Q: The starting design is a nanobody against thioredoxin from Bacteroidales. How does it sit on its target?

Target: MENLTDIIKGSQLTLVDFYATWCGPCKMMHPVLEQLKKELGDSIRVIKVDIDKNESTAMQMRIQSVPTLMLFQSGEMKWRQSGAMSLADLKATIAKYQ

Starting nanobody: QVQLVESGGALVQPGGSLRLSCAASGFRSAIGAERWYRQAPGKEREWVAGIIVSTGATSYEDSVEGRFTISRDDARNTVYLQMNSLKPEDTAVYYCAAFLYPDPRNVQFYWGQGTQVTVSS

Folding the sequences together gives this model.
């Protein structure tokens, strides 16, 4: 199975959502990310990482709260934020790196 | 104020067993998940085991799977780590950690203070 480090090396802008299945604010992000992918299509890759199934990776990325969103391009973290956010704010953030 | 208090760390012989406990208090919402981590001298803290409270699902780091068991007493908000077949390389300070709901926008990770486990003949 591909791991996160291989996925983020590509030149495609990649949004990573670190989440947990028991996390209420994380569940609110699901429709936001779905709509984001519909609107941005191939210009963005959206990856969801379950921190309970990927605990070593979550530690490497220093995840201290969920949800945590990270934006990667060419192996570089361009931006990260903890906490749920609106679709509008997320789109504005992504526009800075497109 | 959220507190996690570990106990049960001790000096044991190789091949021995220990049970660690971690009691959680001072929270206003349910614990979502609990984990054990450990840190050996001069090394980074590493994940050991985890449990999802709502489902009871457990997971383990490869080097401890089959030897360590995480479990939980829901009534007391206490998580345990049963450690069997202990080896010198298991020597570390063991930390419990919990994901709690202190903020409606996110779920934060809280650490205990640690309990020392030493495996030595």
């Amino acid at each position: 199975m591909e791991n996160l480090t291989d996925i983020i090396k590509g030149s495609q802008l990649t949004l990573v959502d670190f989440y947990a299945t028991w996390c209420g604010p994380c569940k609110m992000m699901h429709p936001v990310l779905e709509q984001l992918k519909k609107e941005l299509g191939d210009s963005i890759r959206v990856i969801k990482v379950d921190i309970d199934k990927n605990e070593s990776t979550a530690m490497q990325m220093r995840i201290q709260s969920v949800p945590t969103l990270m934006l990667f391009q060419s192996g570089e973290m361009k931006w990260r934020q903890s906490g749920a956010m609106s679709l509008a704010d997320l789109k504005a953030t992504i526009a800075k790196y497109q | 104020q959220v507190q996690l208090v570990e106990s049960g760390g001790a000096l044991v012989q190789p091949g021995g067993s220990l049970r660690l406990s971690c009691a959680a208090s001072g929270f206003r919402s349910a614990i979502g998940a609990e984990r054990w981590y450990r840190q050996a001298p001069g090394k980074e803290r590493e994940w050991v085991a985890g449990i999802i409270v709502s489902t009871g699902a457990t997971s383990y780091e490869d080097s401890v799977e089959g030897r360590f068991t995480i479990s939980r007493d829901d009534a007391r908000n206490t998580v345990y780590l049963q450690m069997n077949s202990l080896k010198p390389e298991d020597t570390a300070v063991y930390y419990c950690a919990a994901f709690l709901y202190p903020d409606p926008r996110n779920v934060q990770f809280y650490w205990g203070q640690g309990t020392q486990v030493t495996v030595s003949s």

A: All structures and binding outcomes here are computed predictions of the interface, untested by experiment. Numbering runs sequentially along each chain and follows no antibody scheme.

In CDR3, Arg105, Val107 and Phe109 form backbone-to-backbone hydrogen bonds with target Ala84, Val66 and Gln64, respectively. Binder Ala33, Ile52, Phe99 and Val107 gather around target Trp22. Binder Arg35 forms a salt bridge with target Asp52, and binder Ser59 hydrogen-bonds to target Glu55. From the framework, Tyr37 and Arg45 rest against target Met59, and Trp47 against target Glu55.

Q: What does the replacement p.Val107Pro do?

A: Predicted affinity falls. Binder Val107 lies against target Trp22, Cys23 and Val66, whereas the proline variant cannot be placed reliably. Proline lacks an amide hydrogen, so it probably disrupts the backbone pairing with target Val66.

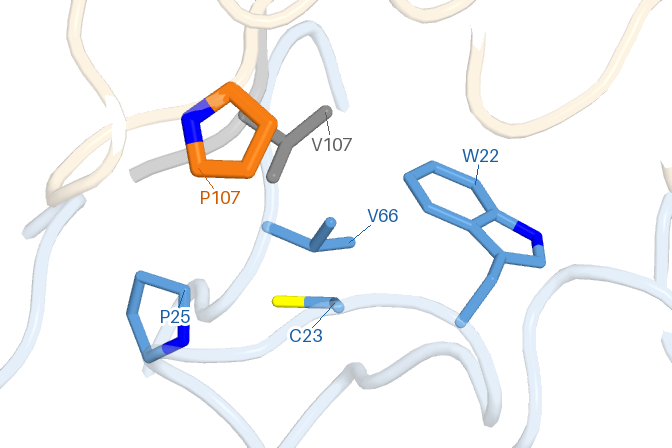
The p.Val107Pro site, with the old side chain gray, the new one orange, and target Trp22, Cys23, Pro25 and Val66 blue. Only one of the repeated predictions is pictured each time, with dashes for its possible hydrogen bonds; only those that persist from model to model count as bonds in the text.

Q: What about p.Arg35Met, p.Gly50Lys, p.Ser59Lys and p.Phe99Leu together?

A: Predicted binding is about the same, so the starting design stays. In CDR1, Met35 gives up the arginine's bonds to target Ile51 and Asp52, and in CDR3, Leu99 keeps target Trp22 but loses Ile51. Both new CDR2 lysines form salt bridges with target Glu55, and Lys50 adds one with target Asp52. Gains on this acidic patch may offset the losses.

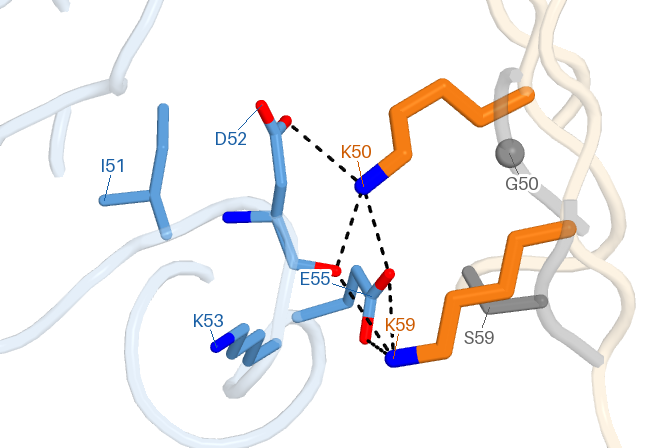
The replacements p.Ser59Lys and p.Gly50Lys beside target Ile51, Asp52, Lys53 and Glu55.

Q: How does a trial of p.Arg35Val, p.Ile52Tyr, p.Arg105Met and p.Phe109His fare?

A: Predicted binding is weaker. The original residues reach target Trp22, Asp52, Gln64 and Ala84, among others, but the variant has no dependable pose. Valine cannot keep the salt bridge to target Asp52, though no single replacement can be blamed.

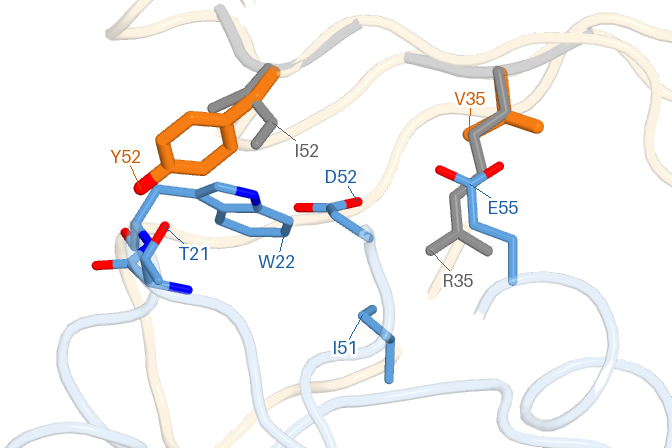
The replacements p.Ile52Tyr and p.Arg35Val, laid onto the earlier pose near target Trp22, Ile51 and Asp52.

Q: And p.Arg105Gln alone?

A: It lowers predicted affinity, and the binder's placement becomes uncertain. Binder Arg105 holds target Ala84 through its backbone, which glutamine could also do, so that contact does not explain the result.

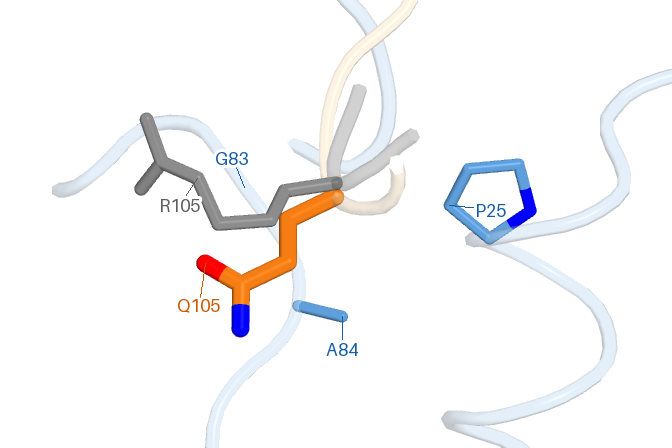
The p.Arg105Gln site with target Pro25, Gly83 and Ala84.

Q: What follows from p.Tyr101Ser, p.Arg105Ser, p.Asn106Pro and p.Val107Pro, all in CDR3?

A: Predicted affinity falls, and no trustworthy pose emerges. Beforehand, this stretch hydrogen-bonds to the target backbone at Trp22, Val66 and Ala84. Adjacent prolines may distort it, and p.Val107Pro is already unfavorable alone.

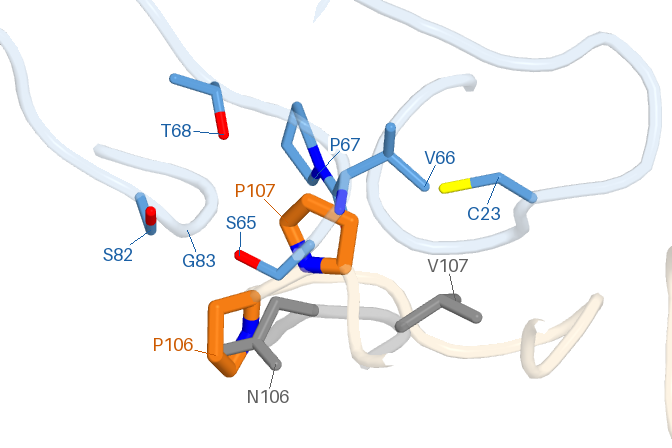
The replacements p.Val107Pro and p.Asn106Pro, overlaid on the earlier pose by target Ser65, Val66, Pro67 and Gly83.

Q: Suppose the replacements are p.Ile52Arg, p.Ser59Tyr, p.Arg105Tyr and p.Val107Gly?

A: The variant is predicted to bind more weakly, and its contacts cannot be read with confidence. Binder Ile52 and Val107 both provide nonpolar surface for target Trp22. A charged residue and a glycine plausibly serve it less well, but the four effects cannot be separated.

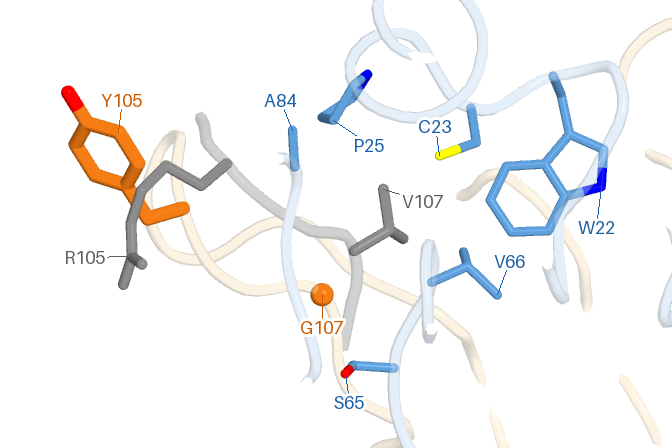
The replacements p.Val107Gly and p.Arg105Tyr, set on the earlier pose with target Trp22, Cys23, Val66 and Ala84.

Q: Does p.Pro104Leu make a difference?

A: Predicted affinity holds roughly level, and the proline stays. Either residue at this CDR3 position only grazes target Pro25 and Met28. Neighboring binder Arg105 settles against target Ala84, without evident benefit.

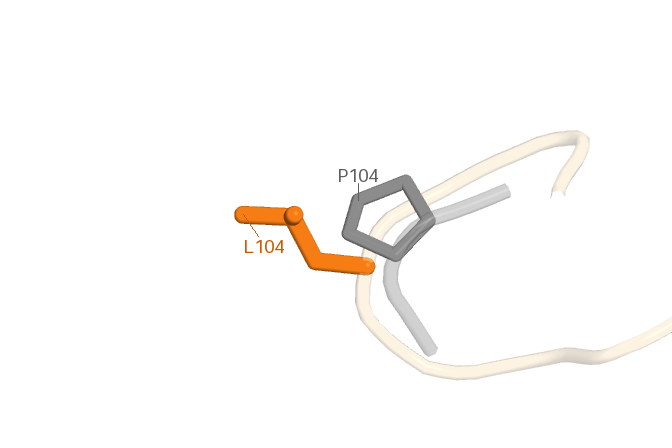
A close-up of p.Pro104Leu.

Q: And p.Pro104Trp at the same position?

A: Again predicted binding is essentially unchanged, so it is not kept. The large ring does lie against target Met28, which proline only skims, but an added contact need not improve an interface.

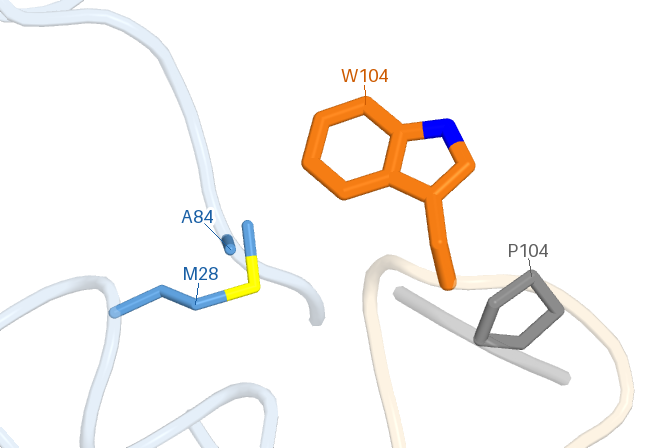
The p.Pro104Trp site with target Met28 and Ala84.

Q: What happens with p.Asn106Lys?

A: Predicted affinity rises sharply, making this the best design so far. The CDR3 asparagine only brushes the target around Ser65, Pro67 and Gly83, whereas lysine lies against target Ser82 and Gly83, probably thanks to its longer reach.

The pose also shifts. Binder Glu44 meets target Lys53, and binder Arg45 trades target Met59 for a salt bridge with Glu55. Binder Ala33 leaves target Trp22, and binder Arg35 loses its bridge to target Asp52. The gain may therefore involve more than the lysine's own contacts.

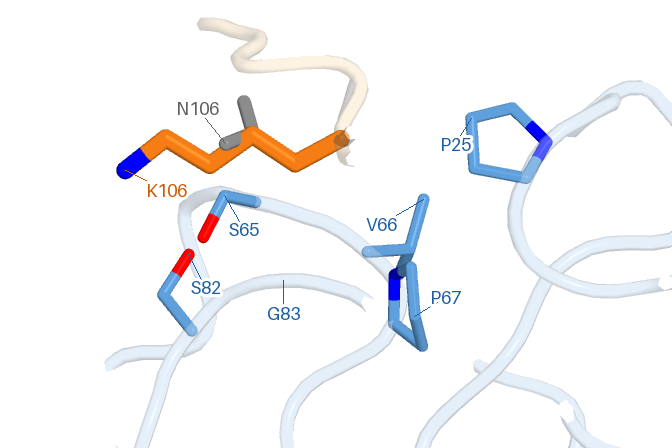
The p.Asn106Lys site among target Ser65, Pro67, Ser82 and Gly83.

Q: With Lys106 carried forward, what does p.Val107Ile do?

A: Predicted binding is weaker. Isoleucine keeps valine's contacts with target Trp22, Pro25 and Val66 and adds Cys23. Elsewhere, binder Gln108 gains a hydrogen bond to target Gln64, while binder Glu44 leaves target Lys53. These contacts give no clear cause, though the site may fit valine's size better.

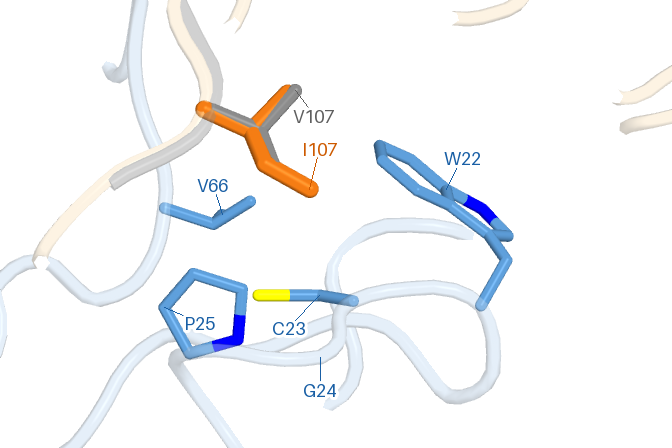
The p.Val107Ile site with target Trp22, Cys23, Pro25 and Val66.

Q: How about p.Arg35Val by itself?

A: Predicted affinity drops. In this pose binder Arg35 only grazes target Trp22, and valine makes no lasting contact, so direct contacts explain little. The arginine may help through longer-range attraction or by supporting nearby binder residues.

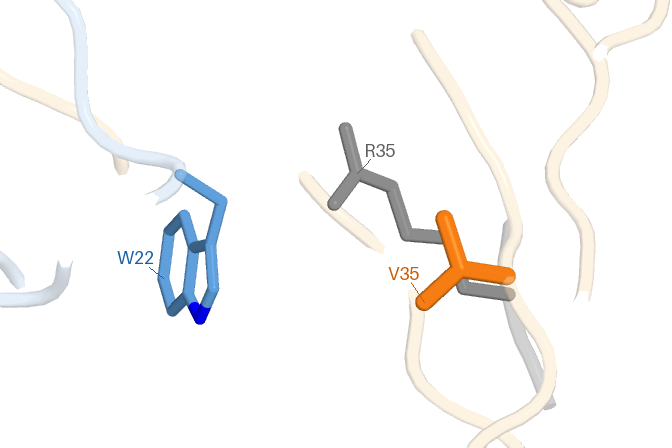
The p.Arg35Val site beside target Trp22.

Q: What is the outcome of p.Arg105Ser?

A: It weakens predicted binding. Serine keeps the backbone bond to target Ala84 but loses arginine's packing against target Gly83 and Ala84. The pose moves too, restoring binder Arg35's bridge to target Asp52 and breaking binder Arg45's bridge to target Glu55. The backbone bond alone seems not to account for arginine's value.

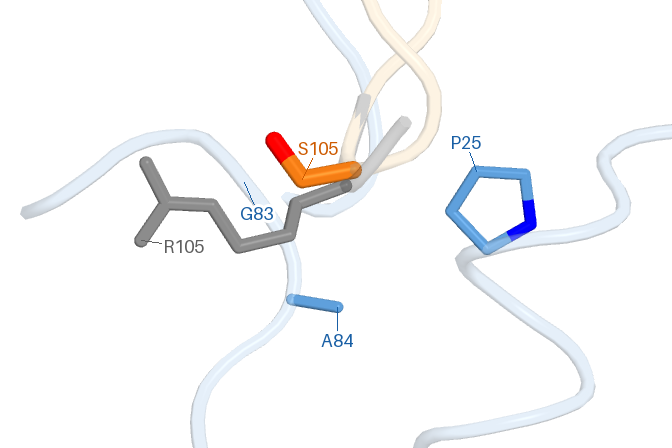
The p.Arg105Ser site near target Pro25, Gly83 and Ala84.

Q: And p.Gln108Ser, further along CDR3?

A: Predicted affinity falls. Glutamine rests against target Ser65, while serine makes only glancing contact with target Gln64 and Ser65. The shorter side chain probably covers too little of that loop.

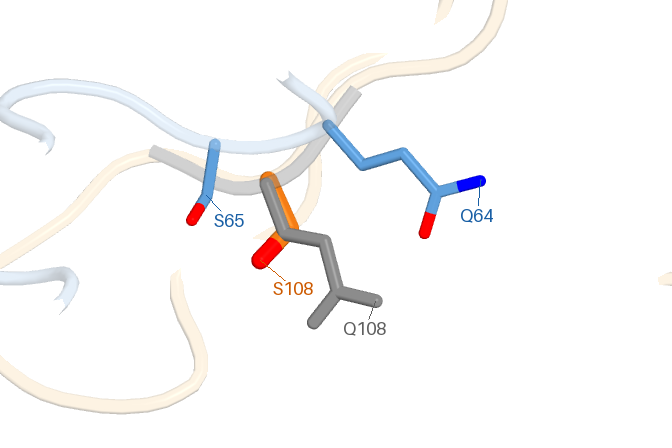
The p.Gln108Ser site with target Gln64 and Ser65.

Q: What does p.Phe109Leu do?

A: Predicted binding is far stronger, and this becomes the best design so far. Phenylalanine touches target Trp22, Ile51 and the stretch from Ile63 to Val66, while leucine keeps just the packing and backbone bond with target Gln64.

The pose shifts, however. Binder Ala33 returns to target Trp22, and binder Arg35 regains target Ile51 and Asp52, as the contacts of binder Glu44, Arg45 and Arg105 with target Lys53, Glu55 and Gly83, respectively, disappear. The smaller side chain may let the nanobody seat better. A similar exchange accompanies p.Arg105Ser, though, so the restored contacts cannot be the whole explanation.

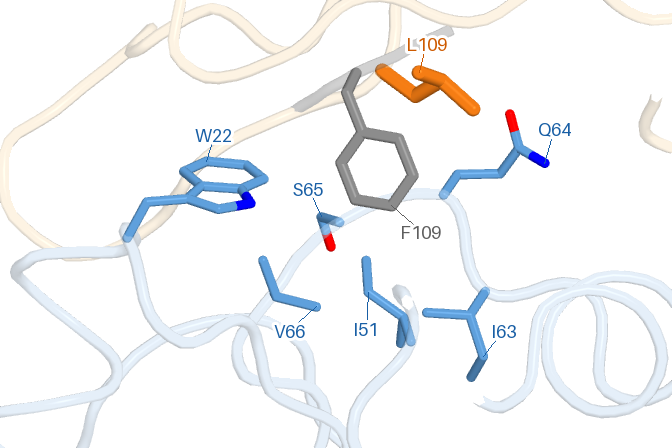
The p.Phe109Leu site among target Trp22, Ile51, Ile63, Gln64 and Val66.

Q: On the design with Lys106 and Leu109, how does p.Tyr101Leu fare?

A: Predicted affinity goes down. The tyrosine lies against target Pro25, whereas leucine meets target Trp22 instead, and binder Arg35 adds packing with target Ile51. Losing the contact with target Pro25 may be the cost.

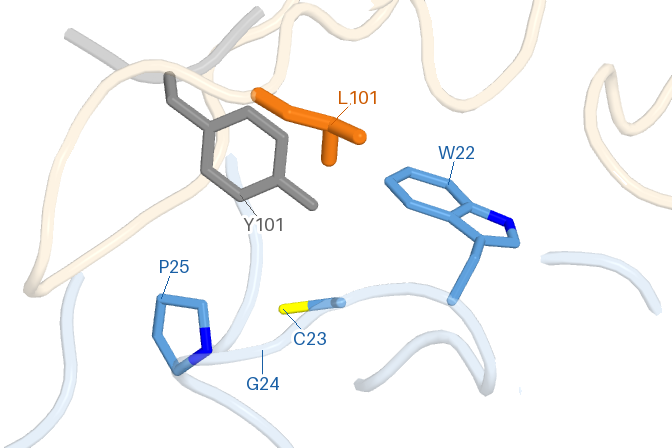
The p.Tyr101Leu site with target Trp22, Cys23, Gly24 and Pro25.

Q: What if p.Tyr101Leu comes with p.Gly32Arg, p.Pro102Leu and p.Pro104Asp?

A: Predicted affinity rises, and all four enter the best design so far. In CDR1, Arg32 lies against target Trp22, which glycine hardly reaches, and this time binder Leu101 keeps the contact with target Pro25. Binder Leu102, like the proline, has no stable target contact, and binder Asp104 stays peripheral, near target Pro25 and Met28. Binder Lys106 gains packing with target Ser82 and Gly83 and a hydrogen bond to that serine.

Arginine suits an aromatic neighbor, and removing two prolines may let CDR3 adjust, but no one replacement can take the credit.

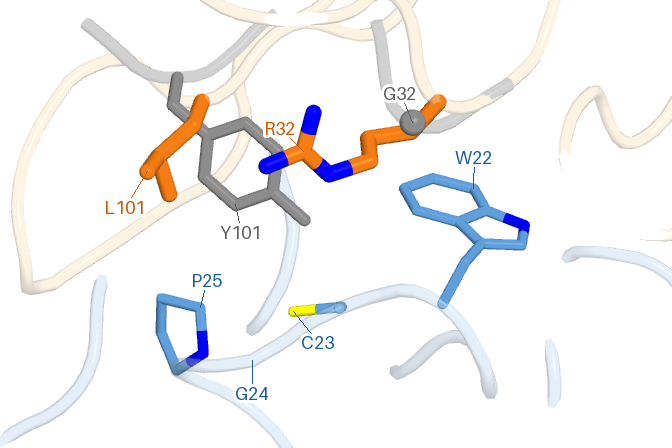
The replacements p.Tyr101Leu and p.Gly32Arg beside target Trp22, Cys23, Gly24 and Pro25.

Q: From there, what about p.Arg32Leu, p.Ser59Gly, p.Asp104Ser and p.Arg105Tyr?

A: Predicted binding stays much the same, so none is carried forward. Binder Leu32 still covers target Trp22, and binder Ser104 remains at the edge. Binder Gly59 loses the hydrogen bond to target Glu55, while binder Tyr105 keeps the backbone bond to target Ala84 and adds packing there. Binder Val107 also gains packing with target Pro25 and Val66, so gains and losses may cancel.

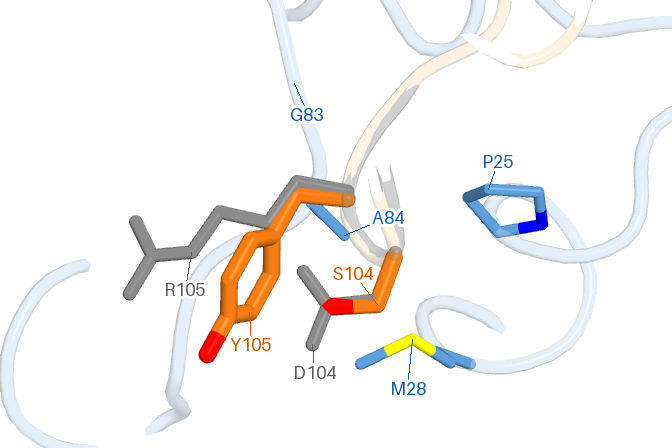
The replacements p.Arg105Tyr and p.Asp104Ser with target Pro25, Met28, Gly83 and Ala84.

Q: Which design is best overall?

A: It carries p.Gly32Arg, p.Tyr101Leu, p.Pro102Leu, p.Pro104Asp, p.Asn106Lys and p.Phe109Leu. Its predicted binding is far stronger than the starting design's, and its interface is modelled with confidence.

Final nanobody: QVQLVESGGALVQPGGSLRLSCAASGFRSAIRAERWYRQAPGKEREWVAGIIVSTGATSYEDSVEGRFTISRDDARNTVYLQMNSLKPEDTAVYYCAAFLLLDDRKVQLYWGQGTQVTVSS

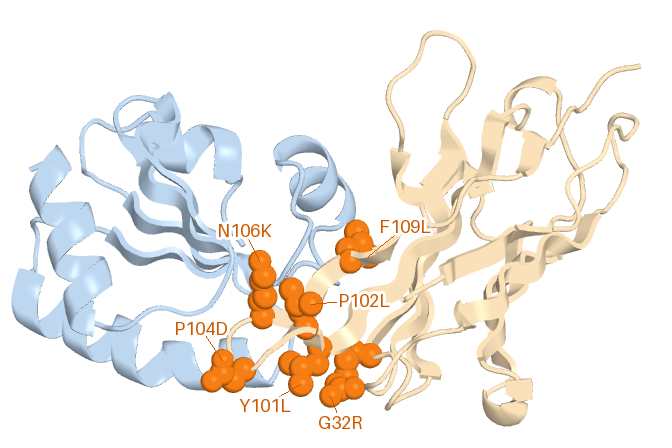
The whole final complex, with the target pale blue, the binder pale orange and the side chains that differ from the start as orange spheres.

Q: What does this target want from a binder?

A: The predictions favor a CDR3 whose backbone pairs with target Ala84, Val66 and Gln64 through binder positions 105, 107 and 109. The clearest side-chain preferences are lysine at 106, reaching target Ser82 and Gly83, and leucine over phenylalanine at 109. Valine is favored at 107 and glutamine at 108. Arginine at 105 outperforms glutamine and serine, although tyrosine is tolerated in one combination.

They also favor covering target Trp22 with nonpolar or long side chains, from binder positions 32, 33, 52, 99 and 107, and keeping binder position 101 against target Pro25. Acidic target Asp52 and Glu55 suit positive or hydrogen-bonding partners such as binder Arg35 and Ser59, with framework packing on target Met59 alongside.

In the binder, the predictions argue against proline or isoleucine at 107, valine at 35, and leucine at 101 as a lone replacement, while extra bulk at 104 brings no clear benefit. They appear to reward how well the whole nanobody seats more than how much any one side chain touches.